# Mutating an antibody against NapD

The target is NapD from Burkholderiales, a chaperone for periplasmic nitrate reductase. The site spans its strands and the neighbouring helices and loops, mixing hydrophobic and acidic side chains.

Target sequence: MSEELHITSLVVHAVTSSVADVIETIAALPDAQVHGVDAARGKLVVTLEAATSGAILDQIELIRQARGVLTVAMVYQHTESLETLSTEINHVD

Starting antibody Fv: VH: EVQLVQSGAEVKKPGSSVKVSCKASGGSFRLITLSWVRQAPGQGLEWMGAILQLLDLINYAQKFQGRVTITADESTSTAYMELSSLRSEDTAVYYCAREKRKRRPLAYWGQGTLVTVSS VL: NFMLTQPHSVSESPGKTVTISCTRSSGSIGRSKVQWYQQRPGSAPTTVIYEYSKRPSGVPDRFSGSIDSSSNSASLTISGLKTEDEADYYCQSYNVLQLEWIFGGGTKLTVL

Modelled complex:
Amino acid sequence: MSEELHITSLVVHAVTSSVADVIETIAALPDAQVHGVDAARGKLVVTLEAATSGAILDQIELIRQARGVLTVAMVYQHTESLETLSTEINHVD
Amino acid sequence: EVQLVQSGAEVKKPGSSVKVSCKASGGSFRLITLSWVRQAPGQGLEWMGAILQLLDLINYAQKFQGRVTITADESTSTAYMELSSLRSEDTAVYYCAREKRKRRPLAYWGQGTLVTVSS
Amino acid sequence: NFMLTQPHSVSESPGKTVTISCTRSSGSIGRSKVQWYQQRPGSAPTTVIYEYSKRPSGVPDRFSGSIDSSSNSASLTISGLKTEDEADYYCQSYNVLQLEWIFGGGTKLTVL
């Protein structure tokens, strides 16, 4: 058993006139969520979840290529084994 | 098995505050997003806000901004919702609910906490 | 903020099919995840549909969800109605600009 949970937070910088469209694009991704918006500066805080680091990187590239996105910076990353989480829950065995 | 257990019912006077607790078990507390939803008697559901402990990310519904404070204590796997400046229309059942990991629906709900605001 | 408008009540006979609508007043329904919740009297809500059309484990396949971009609405369809389906039903969608979830006003389903 080796399923993992990868959680990554990003700062996305977008053209200010595109912020609403960029937010909607990110919100449509299955495992992405916008957590903060500074519309005046075009800055967004976004979280991604995936089973692999490769899937995280693929999602980052999708966001980077969206119309109106200037930069995407990864600012925090967390990885945890789902097997480890199950062990913590089932401590009586 | 995921469980959310909330604190007991409270009776409060107008102008006071209430703090409802929600203890999570059966999963990694810091990795989940916990939401607070209320329902006044005979009324619909109303989302109040949510916290993701891992990243200290907190969002509040615009309606409650300034009156609601959501916090969490990882060491006890407990989240808190505090609502201040209580009015009679704040009488409601307050629920905590969590997203299922990776899927984001509010799949697990606490039993609810009745808060009654009366003189 | 946008509104999610649901009919106040719907009713239908056992064995028949009912559809509950959820119309979003502004912003595209197709760009924000839609969930449906069932609430029986005296109980906490439970999820019957998430992400437009997906069913959690344990929810019968007679529950289905869909969206219609032209009317900017989501629908919950319950086929083969049973008396146990009598409940309040709520849709939920996300305000991506305000970063908050919005519930519809709820629909009381009566099974006659």

Antibody residues are marked heavy or light, and unmarked residues belong to NapD. Numbering is sequential along each chain. All structures and outcomes here are computed predictions, not laboratory measurements.

Initially, heavy L54 rests against I7, Y76 and H78, heavy N59 hydrogen-bonds to the H35 backbone, and light R31 pairs with E24. Each trial mutates the template, the best design so far, and is compared with it.

## Trial 1

Is heavy L57V/I58P bad news for binding?

Prediction: No, it is good news, and this becomes the template. The shorter heavy V57 only grazes H35, where leucine packed, and heavy position 58 has no steady contact either way. The pose shifts: light V96 gains A27, while heavy L31 loses E80 and light L99 loses V37. These contacts do not explain the gain, though proline may restrain the loop.

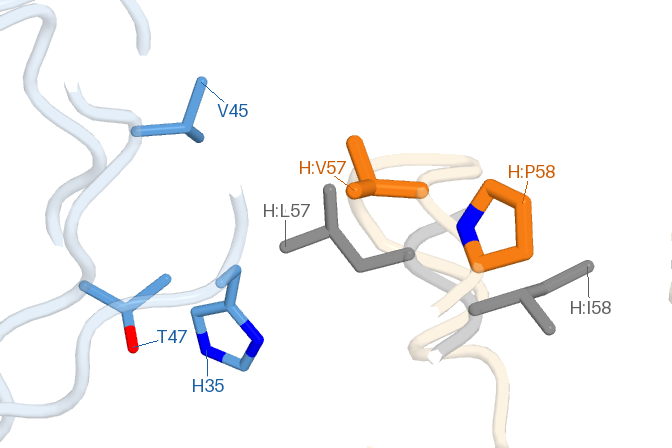
Heavy L57V/I58P near H35, V45 and T47, with old side chains gray, new ones orange and target residues blue. Throughout, dashed lines are the polar contacts of just the one model drawn; the text goes by what most predictions agree on, which may be fewer bonds.

## Trial 2

How does heavy L55I/K102G with light V96N alter recognition of NapD?

Prediction: Recognition improves, and all three mutations are kept. Heavy I55 retains H35 and adds T47. Heavy G102 gives up lysine's salt bridge to D31 but makes a backbone hydrogen bond to E49. Light N96 trades broader helix packing for a hydrogen bond to E24. The pose also shifts, so no single mutation earns the credit.

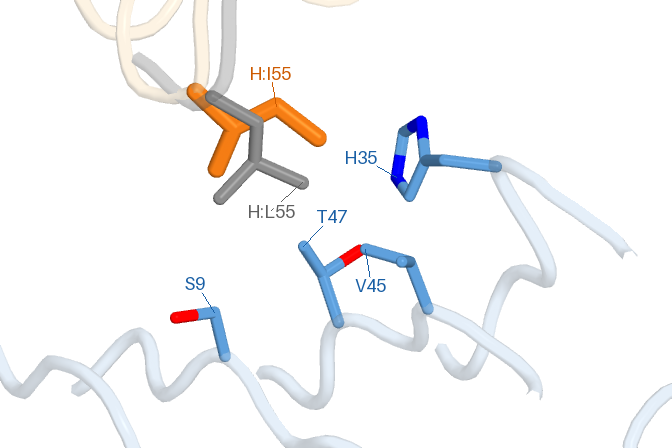
Heavy L55I beside S9, H35, V45 and T47.

## Trial 3

Would heavy S28R/T33D/K100L make the binder better?

Prediction: Probably not; it looks far worse. The antibody takes a different pose, the hydrogen bond from heavy S28 to E80 disappears, and none of the new residues touches NapD steadily. The contacts single out no culprit.

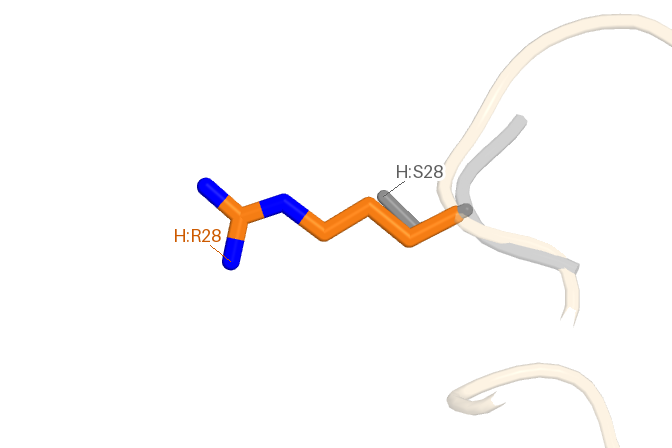
Heavy S28R, with the old binder laid onto the new pose.

## Trial 4

Is the variant with heavy R103K and light N96H a stronger or weaker binder than the template?

Prediction: A weaker one. Light H96 leans on A27, whereas asparagine hydrogen-bonded to E24. Heavy position 103 makes no lasting contact before or after, so the lost bond is a plausible, unproven cause.

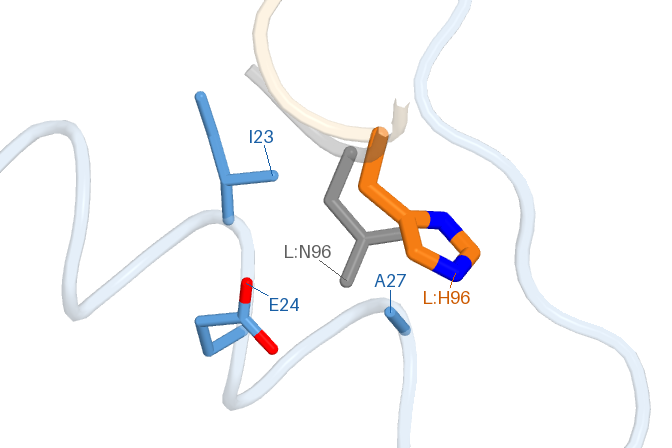
Light N96H beside I23, E24 and A27.

## Trial 5

Does heavy L54I/V57M leave binding unchanged?

Prediction: No, modelled binding goes down. Heavy I54 keeps I7 and Y76, and heavy M57 reaches V45 as well as H35. However, heavy I55 loses T47 and light N96 stops packing against E24. The longer methionine may gain its contact at a neighbour's expense.

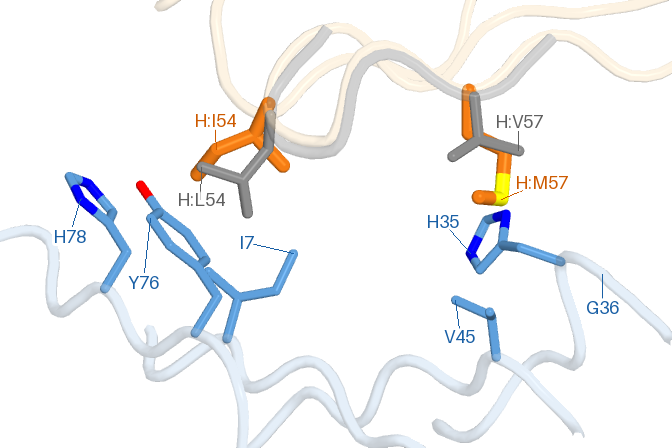
Heavy L54I/V57M among I7, H35, V45 and Y76.

## Trial 6

What is the verdict on heavy S28R/T33D/R103K: tighter, looser or the same binding?

Prediction: Much looser. Heavy R28 replaces serine's hydrogen bond to E80 with a salt bridge, and heavy position 103 stays unengaged. Heavy D33 now brushes H35, while heavy I55 leaves H35 and T47 and light N96 loses its bond to E24. Aspartate may be unsettling the packing around H35.

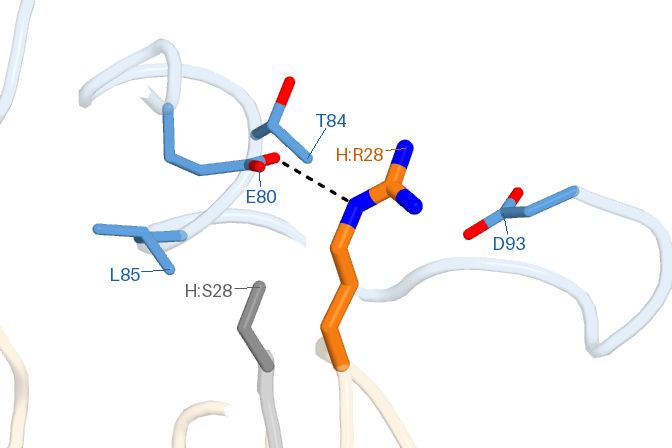
Heavy S28R near E80, T84, L85 and D93.

## Trial 7

Is heavy G26E/R103Y bad news for binding?

Prediction: Yes, it is bad news. In a shifted pose, heavy Y103 lies against L5 and A51, where arginine had no steady partner, and heavy position 26 remains out of contact. The added packing leaves the decline unexplained.

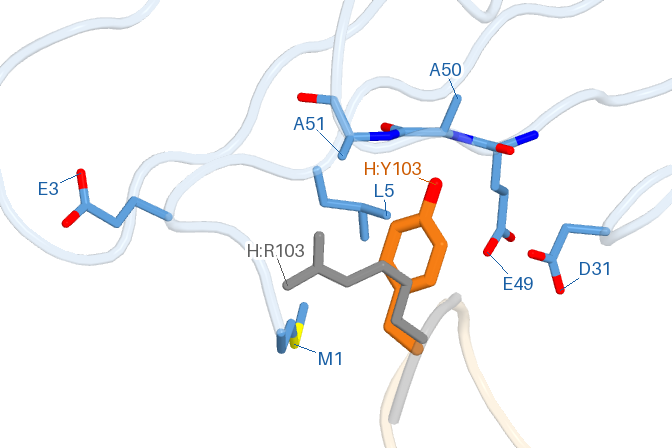
Heavy R103Y near E3, L5, E49 and A51.

## Trial 8

How does heavy L54V with light L97I alter recognition?

Prediction: Recognition worsens. Heavy V54 keeps Y76 but loses I7, and light I97 moves from A20 and I23 to E24. Heavy I55 also comes off H35 and T47. Both new side chains branch nearer the backbone and may fit these hydrophobic spots less well than leucine.

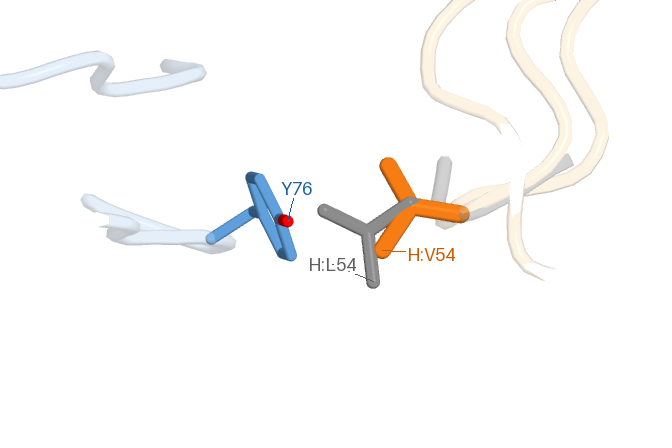
Heavy L54V beside Y76, with the old binder laid onto the new pose.

## Trial 9

Would heavy S28K/V57N improve the binder?

Prediction: Probably not; it looks worse. Heavy K28 forms a salt bridge with E80 and touches L85, while heavy N57 swaps packing against H35 for a bond to its backbone. As the pose shifts, heavy L54 loses I7 and heavy I55 loses T47. The polar gains apparently fail to repay that packing.

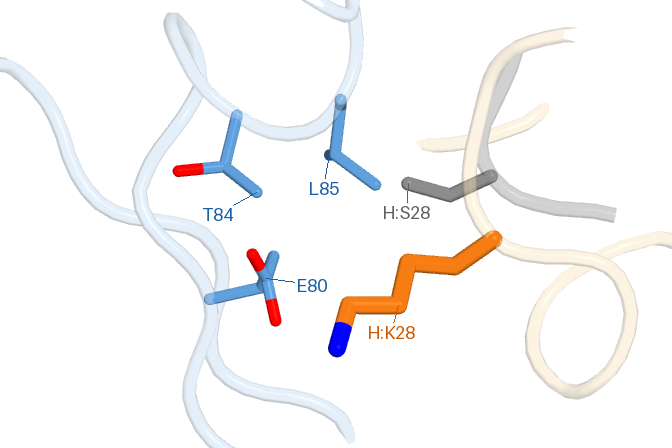
Heavy S28K beside E80, T84 and L85.

## Trial 10

Which better describes heavy L54M/V57E: a stronger binder than the template, or a weaker one?

Prediction: A far weaker one. Heavy M54 retains I7 and Y76, and heavy E57 adds a backbone hydrogen bond to H35. Despite gains elsewhere, heavy I55 loses H35 and T47, and heavy L31 loses E80. Partly burying a charge where valine sat may be costly.

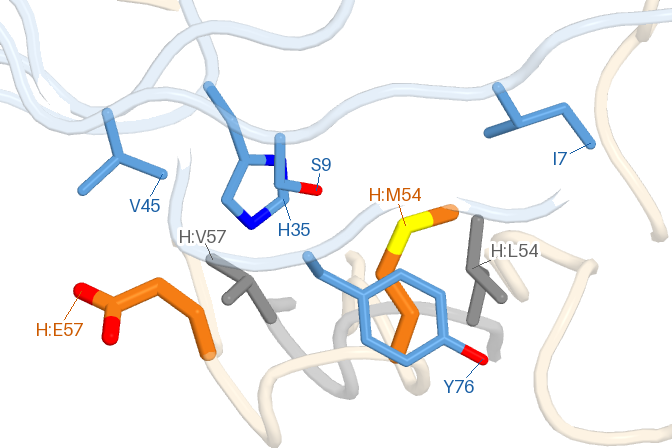
Heavy L54M/V57E among I7, H35, V45 and Y76.

## Trial 11

Does heavy S28R/K100L leave binding unchanged?

Prediction: No, computed binding goes up, giving a new template. Heavy R28 turns the E80 hydrogen bond into a salt bridge and reaches L85. Heavy position 100 still has no steady partner. In the shifted pose, heavy R101 gains bonds to T47 and the D31 backbone, while heavy G102 releases E49 and light N96 releases E24.

Trial 3 differs only by adding heavy T33D, which isolates that mutation as very damaging in this background.

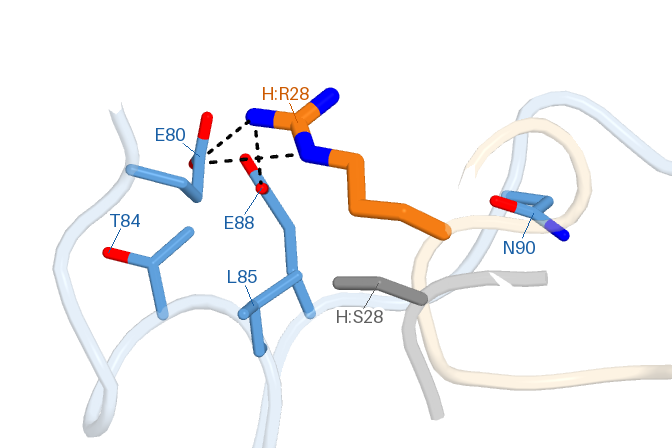
Heavy S28R near E80, T84, L85 and E88.

## Trial 12

Is binding tighter, looser or the same with heavy I32A/R103K?

Prediction: Much looser. In this template, heavy R103 pairs with E3 and bonds to the E4 backbone. Lysine, with fewer hydrogen-bond donors, does neither. Heavy position 32 contacts nothing steadily, but shrinking it may loosen its loop, since neighbouring heavy L31 loses I7.

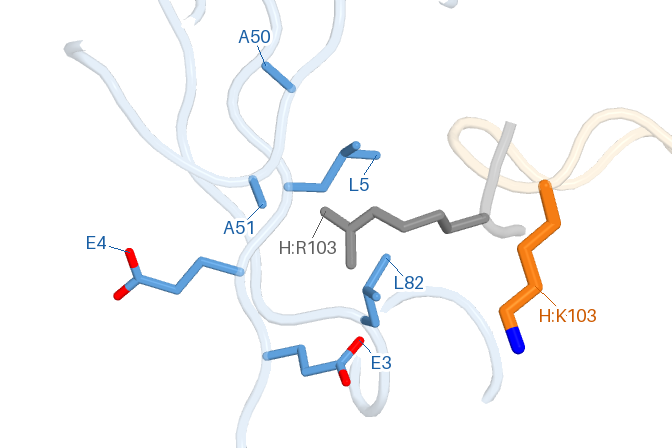
Heavy R103K near E3, E4, L5 and L82.

## Trial 13

Is heavy N59H with light R31Y bad news for binding?

Prediction: Yes, very bad news. The mutations replace the asparagine that bonds to the H35 backbone and the arginine that pairs with E24. Tyrosine cannot supply that charge, but the variant cannot be placed reliably, so its contacts are unknown.

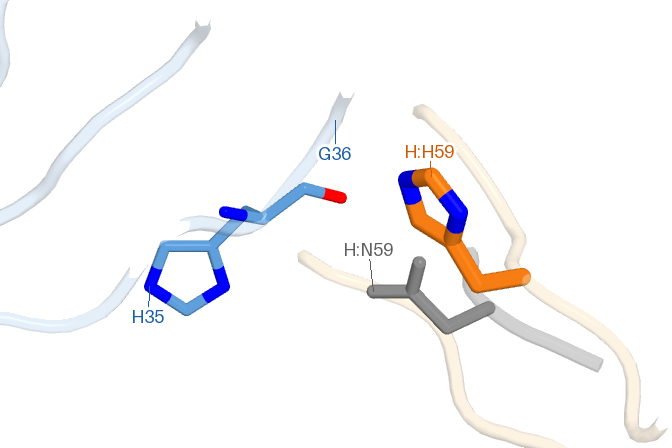
Heavy N59H beside H35 and G36, with the variant laid onto the template's pose.

## Trial 14

How does heavy R103K with light N96H alter recognition on the present template?

Prediction: Recognition worsens sharply. Heavy K103 keeps the E3 salt bridge and touches L82 but misses the E4 backbone. Light H96 settles against E24 and A27, which asparagine only skimmed. Meanwhile heavy L31 loses I7, and heavy R101 loses its bonds to the D31 and T47 backbones. Conserving charge does not guarantee that the surrounding network survives.

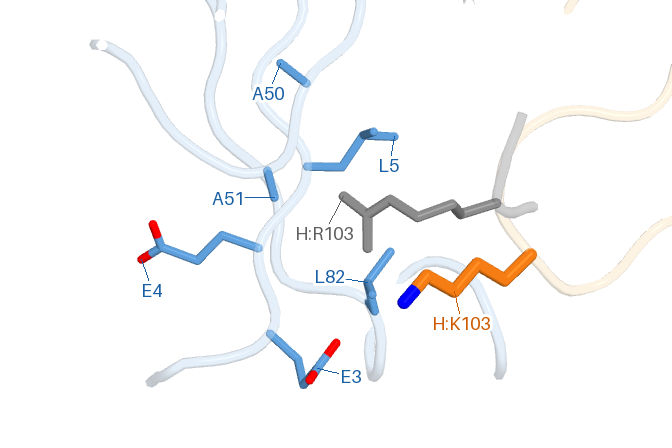
Heavy R103K beside E3, E4, A51 and L82.

## Trial 15

Would heavy R28Y/R103V make the binder better?

Prediction: Probably not; it looks worse. Heavy Y28 rests on T84 and L85 without the E80 salt bridge. Heavy V103 merely grazes E4 and L5, giving up arginine's bonds to E3 and E4. Removing two positive charges likely suits this acidic surface poorly.

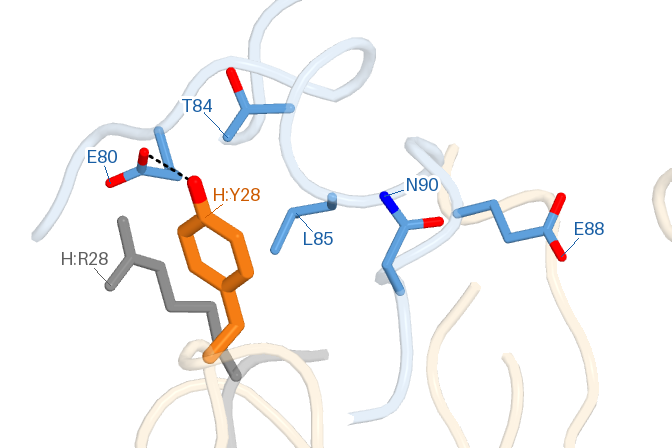
Heavy R28Y near E80, T84 and L85.

## Trial 16

Is heavy L31I/T33D/D56N a stronger or weaker binder than the template?

Prediction: A far weaker one. Heavy I31 meets L85 instead of I7 and H78, and heavy position 56 stays unengaged. Heavy D33 brushes H35, while heavy I55 and heavy N59 both lose their hold on it. Heavy T33D is again suspect, though not isolated here.

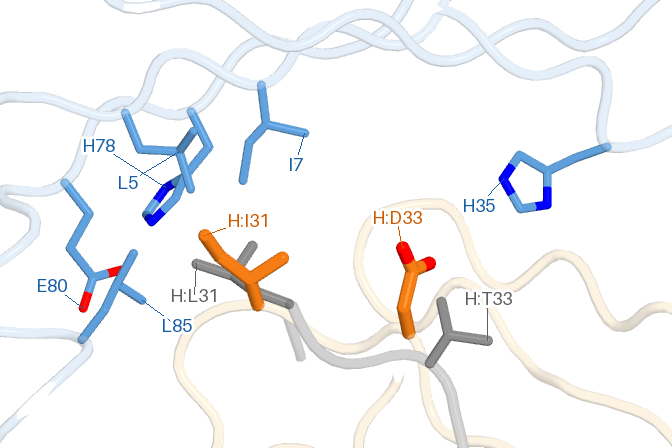
Heavy L31I/T33D among I7, H35, H78 and L85.

## Trial 17

Does heavy R30K/Q53P leave binding unchanged?

Prediction: No, expected binding goes up, and both mutations join the template. Heavy K30 skims Y76 as arginine did, and heavy position 53 remains without a steady contact. Elsewhere, heavy I55 gains V45 and light N96 regains its E24 bond, while heavy R101 loses the T47 backbone and light L99 loses H35. The benefit seems indirect, perhaps through proline shaping the loop.

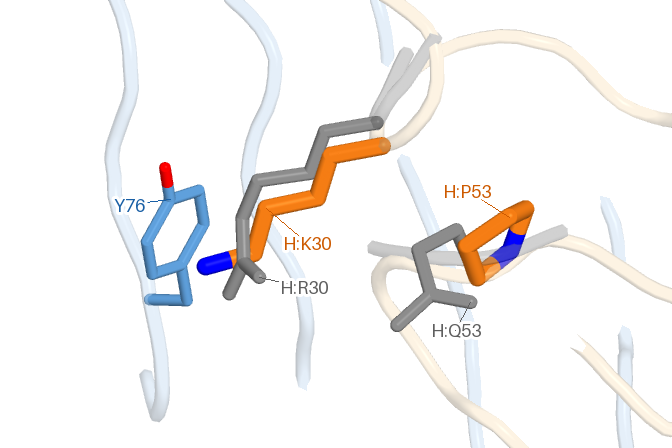
Heavy R30K/Q53P near Y76.

## Trial 18

What is the verdict on heavy G102E with light L97S: tighter, looser or the same?

Prediction: Looser. Heavy E102 puts a negative charge near D31, which glycine only grazed, and light S97 abandons A20 and I23. Heavy R103 and light R31 also lose their salt bridges. Repulsion and lost hydrophobic packing may both contribute.

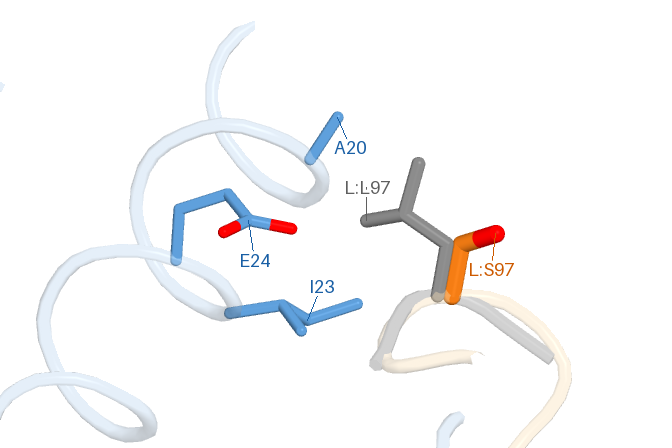
Light L97S beside A20, I23 and E24.

## What the predictions favor

The best design comes from trial 17 and is predicted to be far better than the start. It carries heavy S28R/R30K/Q53P/L55I/L57V/I58P/K100L/K102G and light V96N.

Final sequence: VH: EVQLVQSGAEVKKPGSSVKVSCKASGGRFKLITLSWVRQAPGQGLEWMGAILPLIDVPNYAQKFQGRVTITADESTSTAYMELSSLRSEDTAVYYCARELRGRRPLAYWGQGTLVTVSS VL: NFMLTQPHSVSESPGKTVTISCTRSSGSIGRSKVQWYQQRPGSAPTTVIYEYSKRPSGVPDRFSGSIDSSSNSASLTISGLKTEDEADYYCQSYNNLQLEWIFGGGTKLTVL

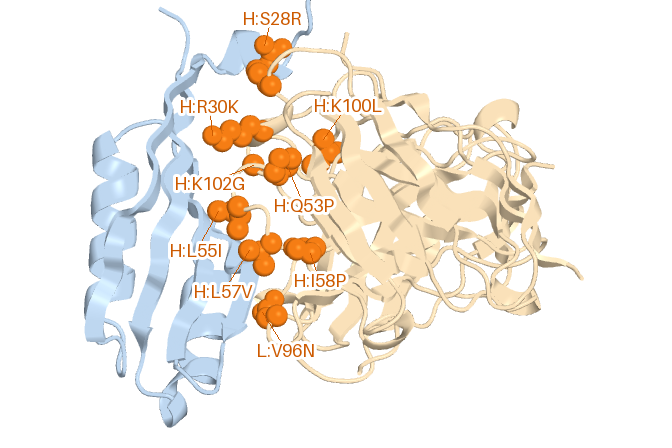
The final complex, with NapD pale blue, the antibody pale orange and side chains that differ from the start as orange spheres.

The predictions favor arginines facing NapD's acidic residues: heavy R28 at E80, heavy R101 and heavy R104 at E49, heavy R103 at E3, and light R31 at E24. They favor aliphatic side chains for packing: heavy L31 on I7, heavy L54 on Y76, heavy I55 across H35, V45 and T47, light L97 on A20 and I23, and light L99 on V34 and G36. Small amides supply hydrogen bonds, from heavy N59 to the H35 backbone and from light N96 to E24.

The clearest thing to avoid is aspartate at heavy position 33. With less certainty, because the mutations come in groups, the predictions also disfavor an acid beside D31, longer or polar replacements for heavy V57, and substitutions of heavy L54, heavy R103 or light L97.